The target is a CarD-like/TRCF RNAP-interacting domain-containing protein from Bacillota, or possibly one domain of it: MNKPSKSKEEKKDAPQFPTYKGKPLVRCGDVIYYGSMRDKYVIKLEIKSKKRVLDMDVADKVTIQLMYTDPDIRSRKQIVKSSIKDGLYLAMDIADAWLERALAE

The starting design is a 64-residue minibinder: SEEERKREIRIYFREAIFYIKIAKPYAKGKDPEFVKKADRTIKKLKEMRDEILKDPEKIKKFLQ

Co-folded model of the target and the binder:
Amino acid sequence: MNKPSKSKEEKKDAPQFPTYKGKPLVRCGDVIYYGSMRDKYVIKLEIKSKKRVLDMDVADKVTIQLMYTDPDIRSRKQIVKSSIKDGLYLAMDIADAWLERALAE
Amino acid sequence: SEEERKREIRIYFREAIFYIKIAKPYAKGKDPEFVKKADRTIKKLKEMRDEILKDPEKIKKFLQ
């Protein structure tokens, strides 16, 4: 048996996916998904440009997309709304507001 | 105004700091140079922000 029951005993010891404001935040390269695929909607963010601040590159232009999670919806119809913002913090703040509103309705 | 400039300065530093904090867990093992720099850079950004906000001339000149 290769599935030990240790995961039940380690529910807080196992690595947790990063969260933001109580929702999953998953990043792959310059693409960020915010929210749960088990909900009706999810947010997709994409870092479109970066700027140099001290010794590091940080996000500059960031697109936000509110999307349906239903796999049966065709990809170009999955986007409910979209915007572009200056900075990831601002983009995340707006993304959270969009997602909260969409999930409450 | 000076209060408007302070708000812009706080936003600029908040954006940079937030990006670094959120990126750090995902850069682990993929960009070790970014991970090494992350905590040092956040500290420098906070110090720089605080230094600028104390000085009306630096506030006025920021991003000009």

The site spans strands, loops and the start of a helix on the target. From binder helix 1, Glu15 hydrogen-bonds to the target backbone at Leu88, Tyr89 and Leu90, Phe18 and Tyr19 lie against nearby hydrophobic side chains, and Tyr26 reaches target Pro18 and the strand from Leu25 to Arg27. Binder helix 2 runs along the target loop that carries Leu54 and Met56. All structures and changes in binding described here are computational predictions, not experimental observations.

The Tyr12Arg/Lys44Ile mutant is a poorer predicted binder than the starting design. Originally, Tyr12 on helix 1 rests on target Val53, and Lys44 on helix 2 rests on target Leu54. The mutant cannot be placed reliably on the target, so its contacts are unknown and neither swap can be singled out. The starting design remains the incumbent.

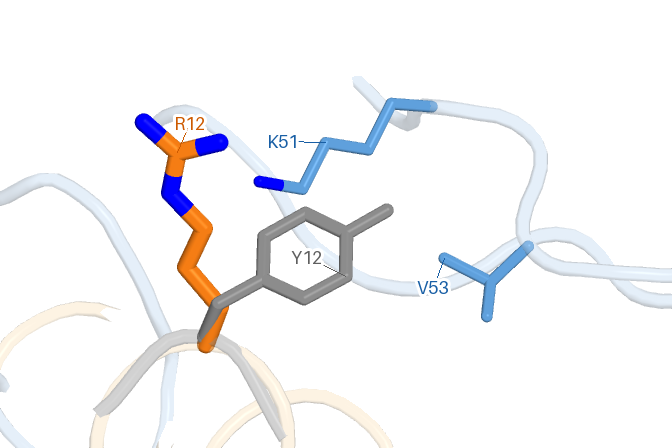
Tyr12Arg beside target Lys51 and Val53, with the old side chain gray, the new one orange and the target residues blue. Throughout, dashed lines are the polar contacts of just the one model drawn; a bond that most other predictions lack is treated as absent in the text.

Ala16Asp leaves predicted binding essentially unchanged. Ala16, on helix 1, only grazes target Val53 and Val58, whereas the aspartate meets Val53 and forms a salt bridge with target Lys51. Binder Ala38 and Leu45 gain contacts with target Met56 and Val53, respectively, but binder Lys37 loses its hydrogen bond to the target's Asp55 backbone. These changes may cancel, and the swap is not kept.

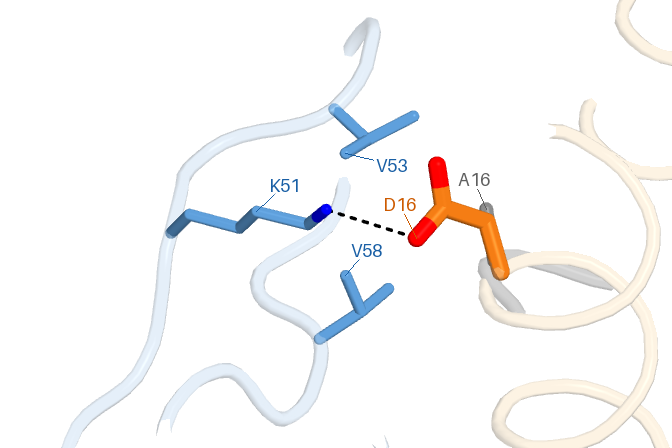
Ala16Asp with target Lys51, Val53 and Val58.

Tyr26Phe is predicted to stabilize the complex greatly. Removing the hydroxyl costs a hydrogen bond to the backbone of target Leu25, but the ring now lies against that residue while keeping target Pro18, Val26 and Arg27. This patch probably suits a wholly nonpolar ring, since a hydrogen bond does not always repay the cost of taking a hydroxyl out of water. The mutant becomes the incumbent.

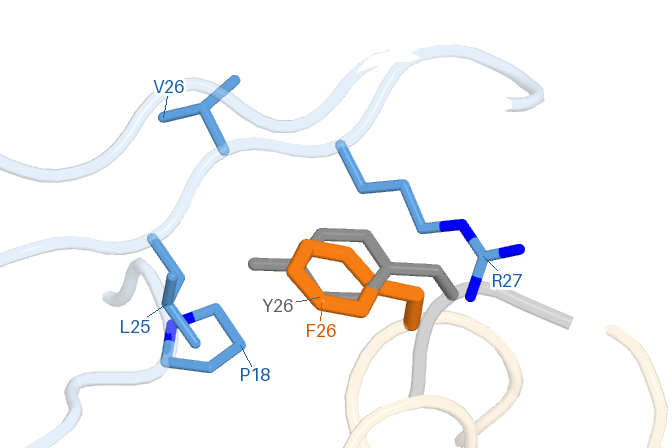
Tyr26Phe among target Pro18, Leu25, Val26 and Arg27.

With Glu15Asn, the modelled interface deteriorates. Asparagine still hydrogen-bonds to the target backbone at Tyr89 and Leu90, but trades the bond to Leu88 for one to Asp86 and no longer packs against Tyr89. The exposed backbone NH groups at the start of a helix favor a negative charge, which may be why the shorter, neutral amide is an incomplete substitute.

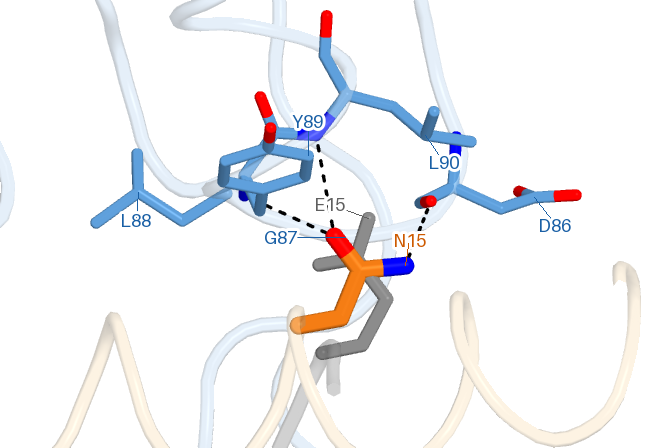
Glu15Asn and the target segment from Asp86 to Leu90.

Leu45Tyr is predicted to destabilize the complex severely. In the incumbent, this helix 2 leucine makes a hydrophobic contact with target Leu54. A larger, more rigid tyrosine may fit badly against the loop, though the mutant yields no dependable pose in which to check that.

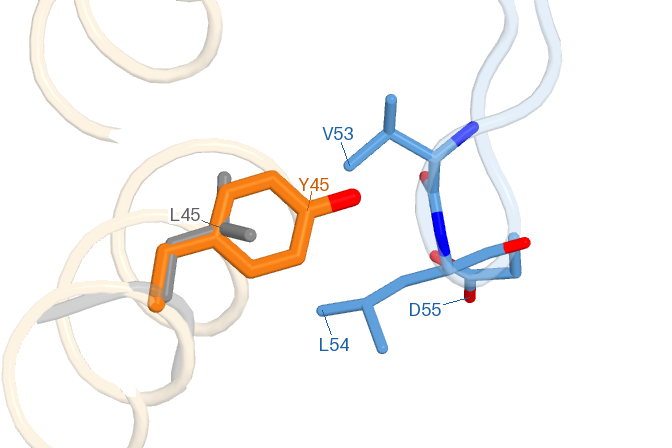
Leu45Tyr laid onto the incumbent's pose, near target Val53, Leu54 and Asp55.

Tyr12Gln/Phe34Val makes a far poorer predicted binder, and one that docks differently. Binder Tyr12 and Phe34 lie against target Val53 and Met56, respectively; in the new pose, Gln12 merely brushes target Pro4 and Val34 has no lasting partner. Losing both aromatic contacts may loosen the hold on this region, but the effects of the two swaps cannot be separated.

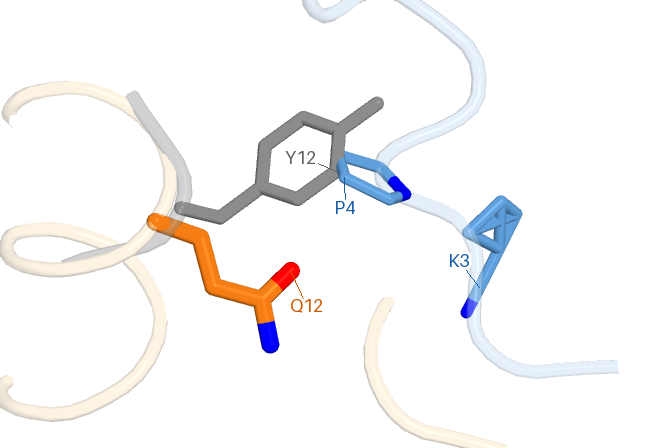
Tyr12Gln with the old binder laid onto the new pose, near target Lys3 and Pro4.

Ile20Lys causes the modelled interface to deteriorate sharply. Ile20 projects from helix 1 onto target Met56 and Val58, both nonpolar. No trustworthy placement emerges for the mutant, but a likely difficulty is that lysine would bring a charge into this hydrophobic contact.

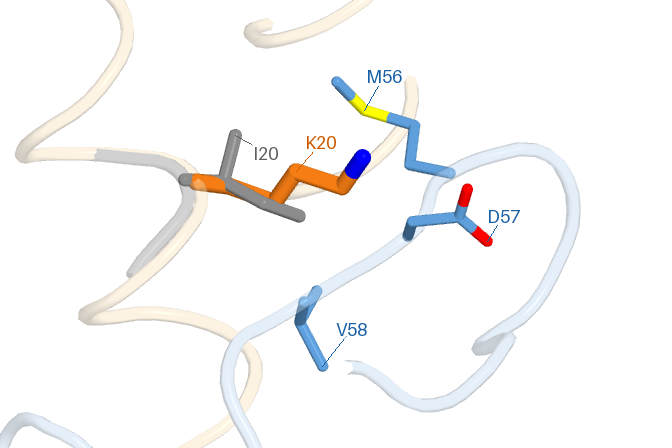
Ile20Lys laid onto the incumbent's pose, with target Met56, Asp57 and Val58.

The Ala16Glu/Lys37Met mutant is predicted to destabilize the complex strongly. The incumbent's Ala16 touches target Val53, while its Lys37 lies along target Asp55 and Met56 and bonds to the Asp55 backbone. Methionine would remove a positive charge near target Arg52, but its side chain cannot donate that hydrogen bond. With the mutant's pose uncertain, either swap could be responsible.

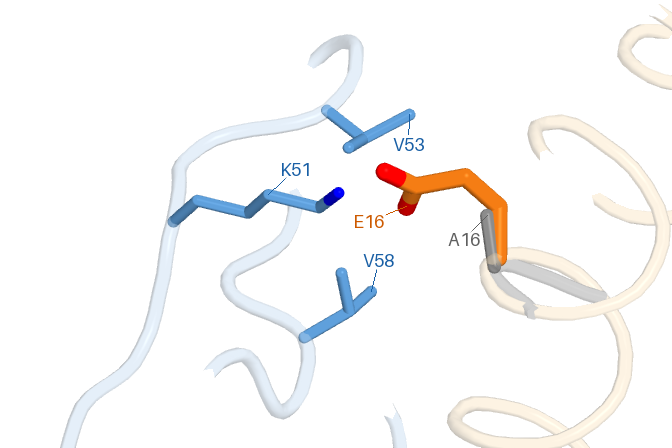
Ala16Glu laid onto the incumbent's pose, with target Lys51, Val53 and Val58.

Phe18Tyr gives a poorer predicted binder. The ring keeps its contacts with target Tyr20, Leu88, Tyr89 and Met92, and the added hydroxyl hydrogen-bonds to Tyr20. The contacts therefore do not explain the loss, although partly burying a polar group may cost more than the bond returns.

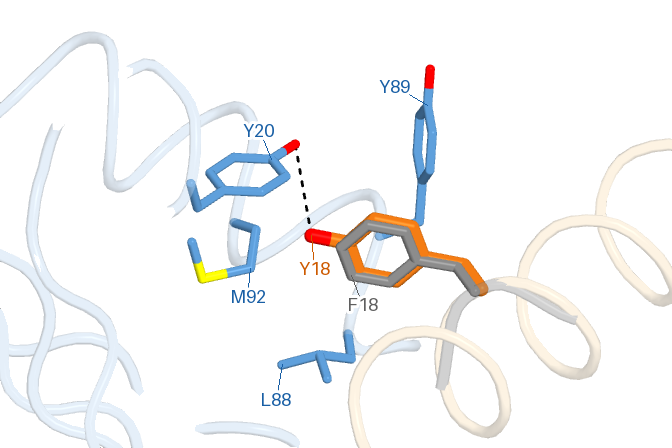
Phe18Tyr among target Tyr20, Leu88, Tyr89 and Met92.

With Ile11Ser/Ala16Asp, the modelled interface improves. Asp16 again pairs with target Lys51, binder Ala38 and Leu45 again reach target Met56 and Val53, and binder Lys37 is no longer close to the like charge of target Arg52. Hydrogen bonds from binder Lys37 and Thr41 to target Asp55 are lost. Position 11 on helix 1 has no persistent target contact before or after. Since Ala16Asp alone is neutral in the starting design, the gain could reflect Ser11, the Phe26 background or the combination. Both swaps join Tyr26Phe in the incumbent.

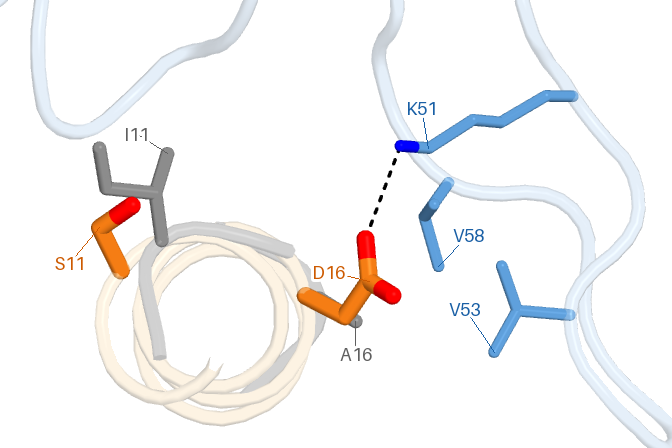
Ile11Ser/Ala16Asp with target Lys51, Val53 and Val58.

Glu15Ser/Arg40His is a much poorer predicted binder. Ser15 only skims the target from Asp86 to Tyr89 and makes none of the glutamate's backbone hydrogen bonds, although binder Tyr19 gains packing against target Arg27. Position 40 on helix 2 has no consistent contact with either side chain. The lost bonds are the likelier cause, but the serine swap is not tested alone.

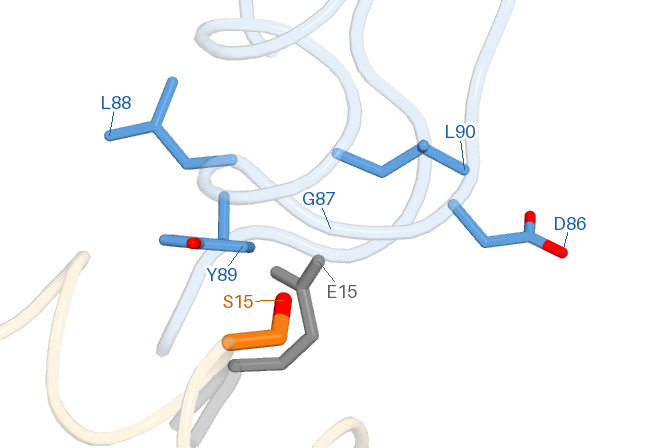
Glu15Ser beside the target segment from Asp86 to Leu90.

Pro25Met is predicted to stabilize the complex. Both side chains touch target Pro18. Elsewhere, binder Lys37 regains its bond to the target's Asp55 backbone, while binder Tyr19 loses a hydrogen bond to target Arg27 and binder Ile22 leaves target Leu25. These shifts offer no clear explanation; methionine may cover Pro18 better, or removing a proline may steady helix 1. The swap is carried into the incumbent.

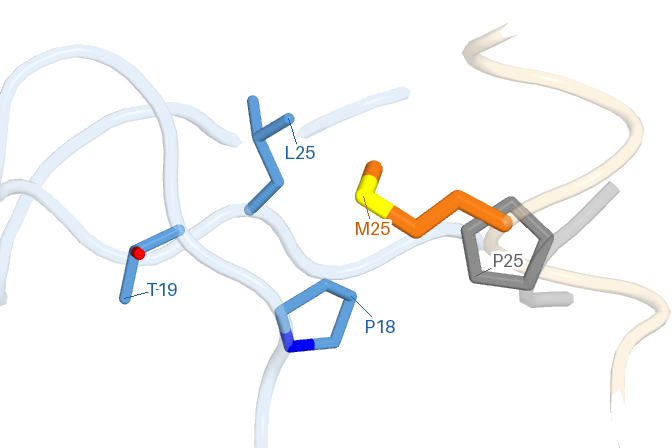
Pro25Met with target Pro18, Thr19 and Leu25.

In the Glu15Asp/Thr41Leu mutant, the modelled interface deteriorates. Asp15 retains the charge and the contact with target Tyr89, but loses the backbone hydrogen bonds. Leu41 on helix 2 meets target Leu54 and Met56 just as threonine does, and binder Phe26 picks up target Ile32. The contacts suggest that aspartate is too short for this position, though Leu41 may also contribute.

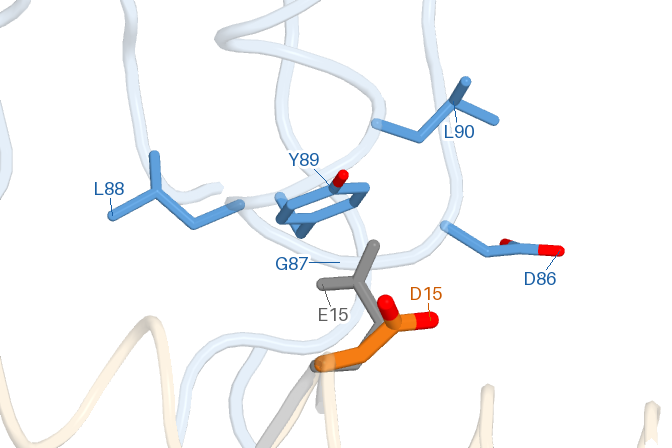
Glu15Asp and target Asp86, Gly87, Leu88, Tyr89 and Leu90.

Phe18Leu/Phe26Ser is predicted to destabilize the complex greatly. Leu18 keeps target Tyr20, Tyr89 and Met92 but misses Leu88, and Ser26 gives up target Pro18, Leu25 and Val26, scarcely reaching Arg27. Renewed contacts from binder Tyr19 and Ile22 to target Arg27 and Leu25 do not compensate. Reduced hydrophobic coverage is a plausible cause, with each swap's share unknown.

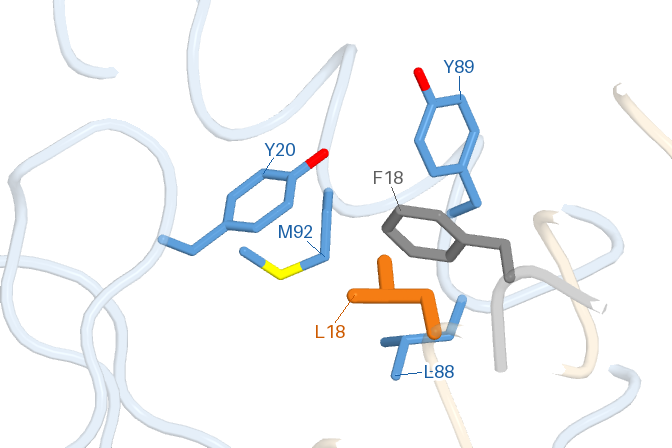
Phe18Leu among target Tyr20, Leu88, Tyr89 and Met92.

Phe34Met makes no appreciable difference to predicted binding. The phenylalanine on helix 2 rests against target Met56, whereas methionine makes only glancing contact, which suggests that close packing here is dispensable. The incumbent keeps Phe34.

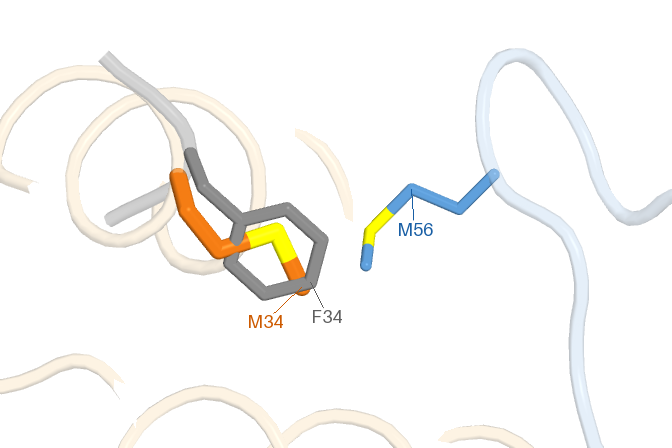
Phe34Met beside target Met56.

Tyr19Leu/Thr41Tyr yields a far poorer predicted binder. In the incumbent, Tyr19 spans target Ile47, Val58, Ala59 and Leu88, and Thr41 sits against target Leu54 and Met56. Leucine might underfill the first site and tyrosine might crowd the second, but no reliable pose is available to distinguish these possibilities.

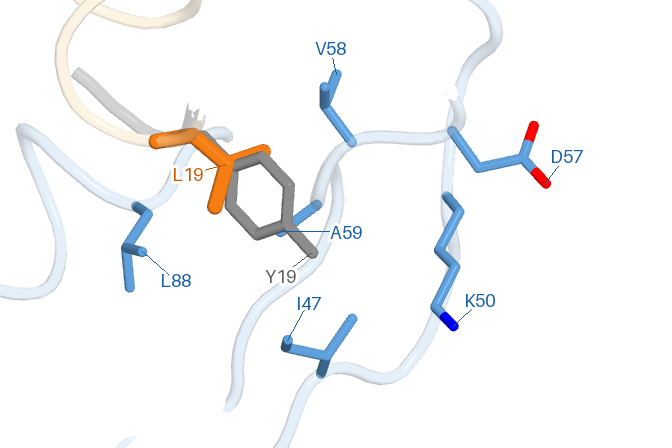
Tyr19Leu laid onto the incumbent's pose, with target Ile47, Lys50, Asp57, Val58, Ala59 and Leu88.

The best design overall carries Ile11Ser/Ala16Asp/Pro25Met/Tyr26Phe, has a confidently modelled interface and is a far better predicted binder than the start: SEEERKREIRSYFREDIFYIKIAKMFAKGKDPEFVKKADRTIKKLKEMRDEILKDPEKIKKFLQ

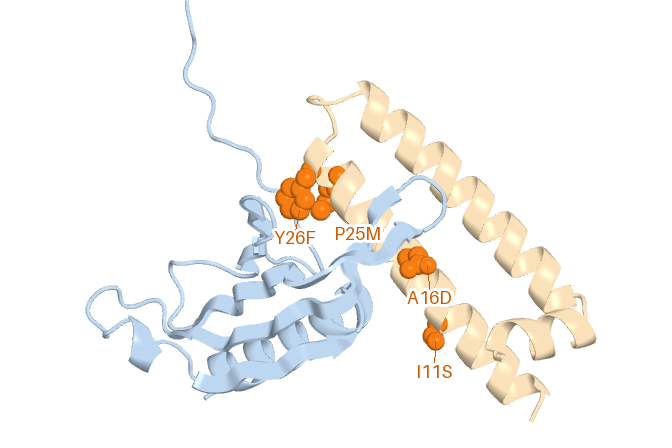
The whole final complex, with the target pale blue, the binder pale orange and the side chains that differ from the start as orange spheres.

Against this target, the predictions favor a largely hydrophobic face on binder helix 1. Phe18 lies against target Tyr20, Leu88, Tyr89 and Met92, Tyr19 against Ile47, Val58, Ala59 and Leu88, Ile20 against Met56 and Val58, and Phe26 against Pro18 and the Leu25 to Arg27 strand. Phenylalanine is preferred to tyrosine at binder positions 18 and 26, even though tyrosine adds a hydrogen bond at each, and methionine is preferred to proline at 25.

The favored polar anchor is binder Glu15, which appears to have both the charge and the reach to cap the target helix beginning at Leu88. Binder Asp16 adds a salt bridge to target Lys51, though its predicted benefit appears only alongside Ser11 and Phe26. On helix 2, the favored design covers the target's Leu54 to Met56 loop with Lys37, Ala38, Thr41, Lys44, Leu45 and Met48, and position 34 accepts phenylalanine or methionine. The predictions argue against lysine at binder position 20, tyrosine at 45 and shorter side chains at 15. On the less direct evidence of paired swaps, they also argue against shrinking the aromatic residues at 18, 19 and 26 or replacing Tyr12 with a polar, nonaromatic side chain.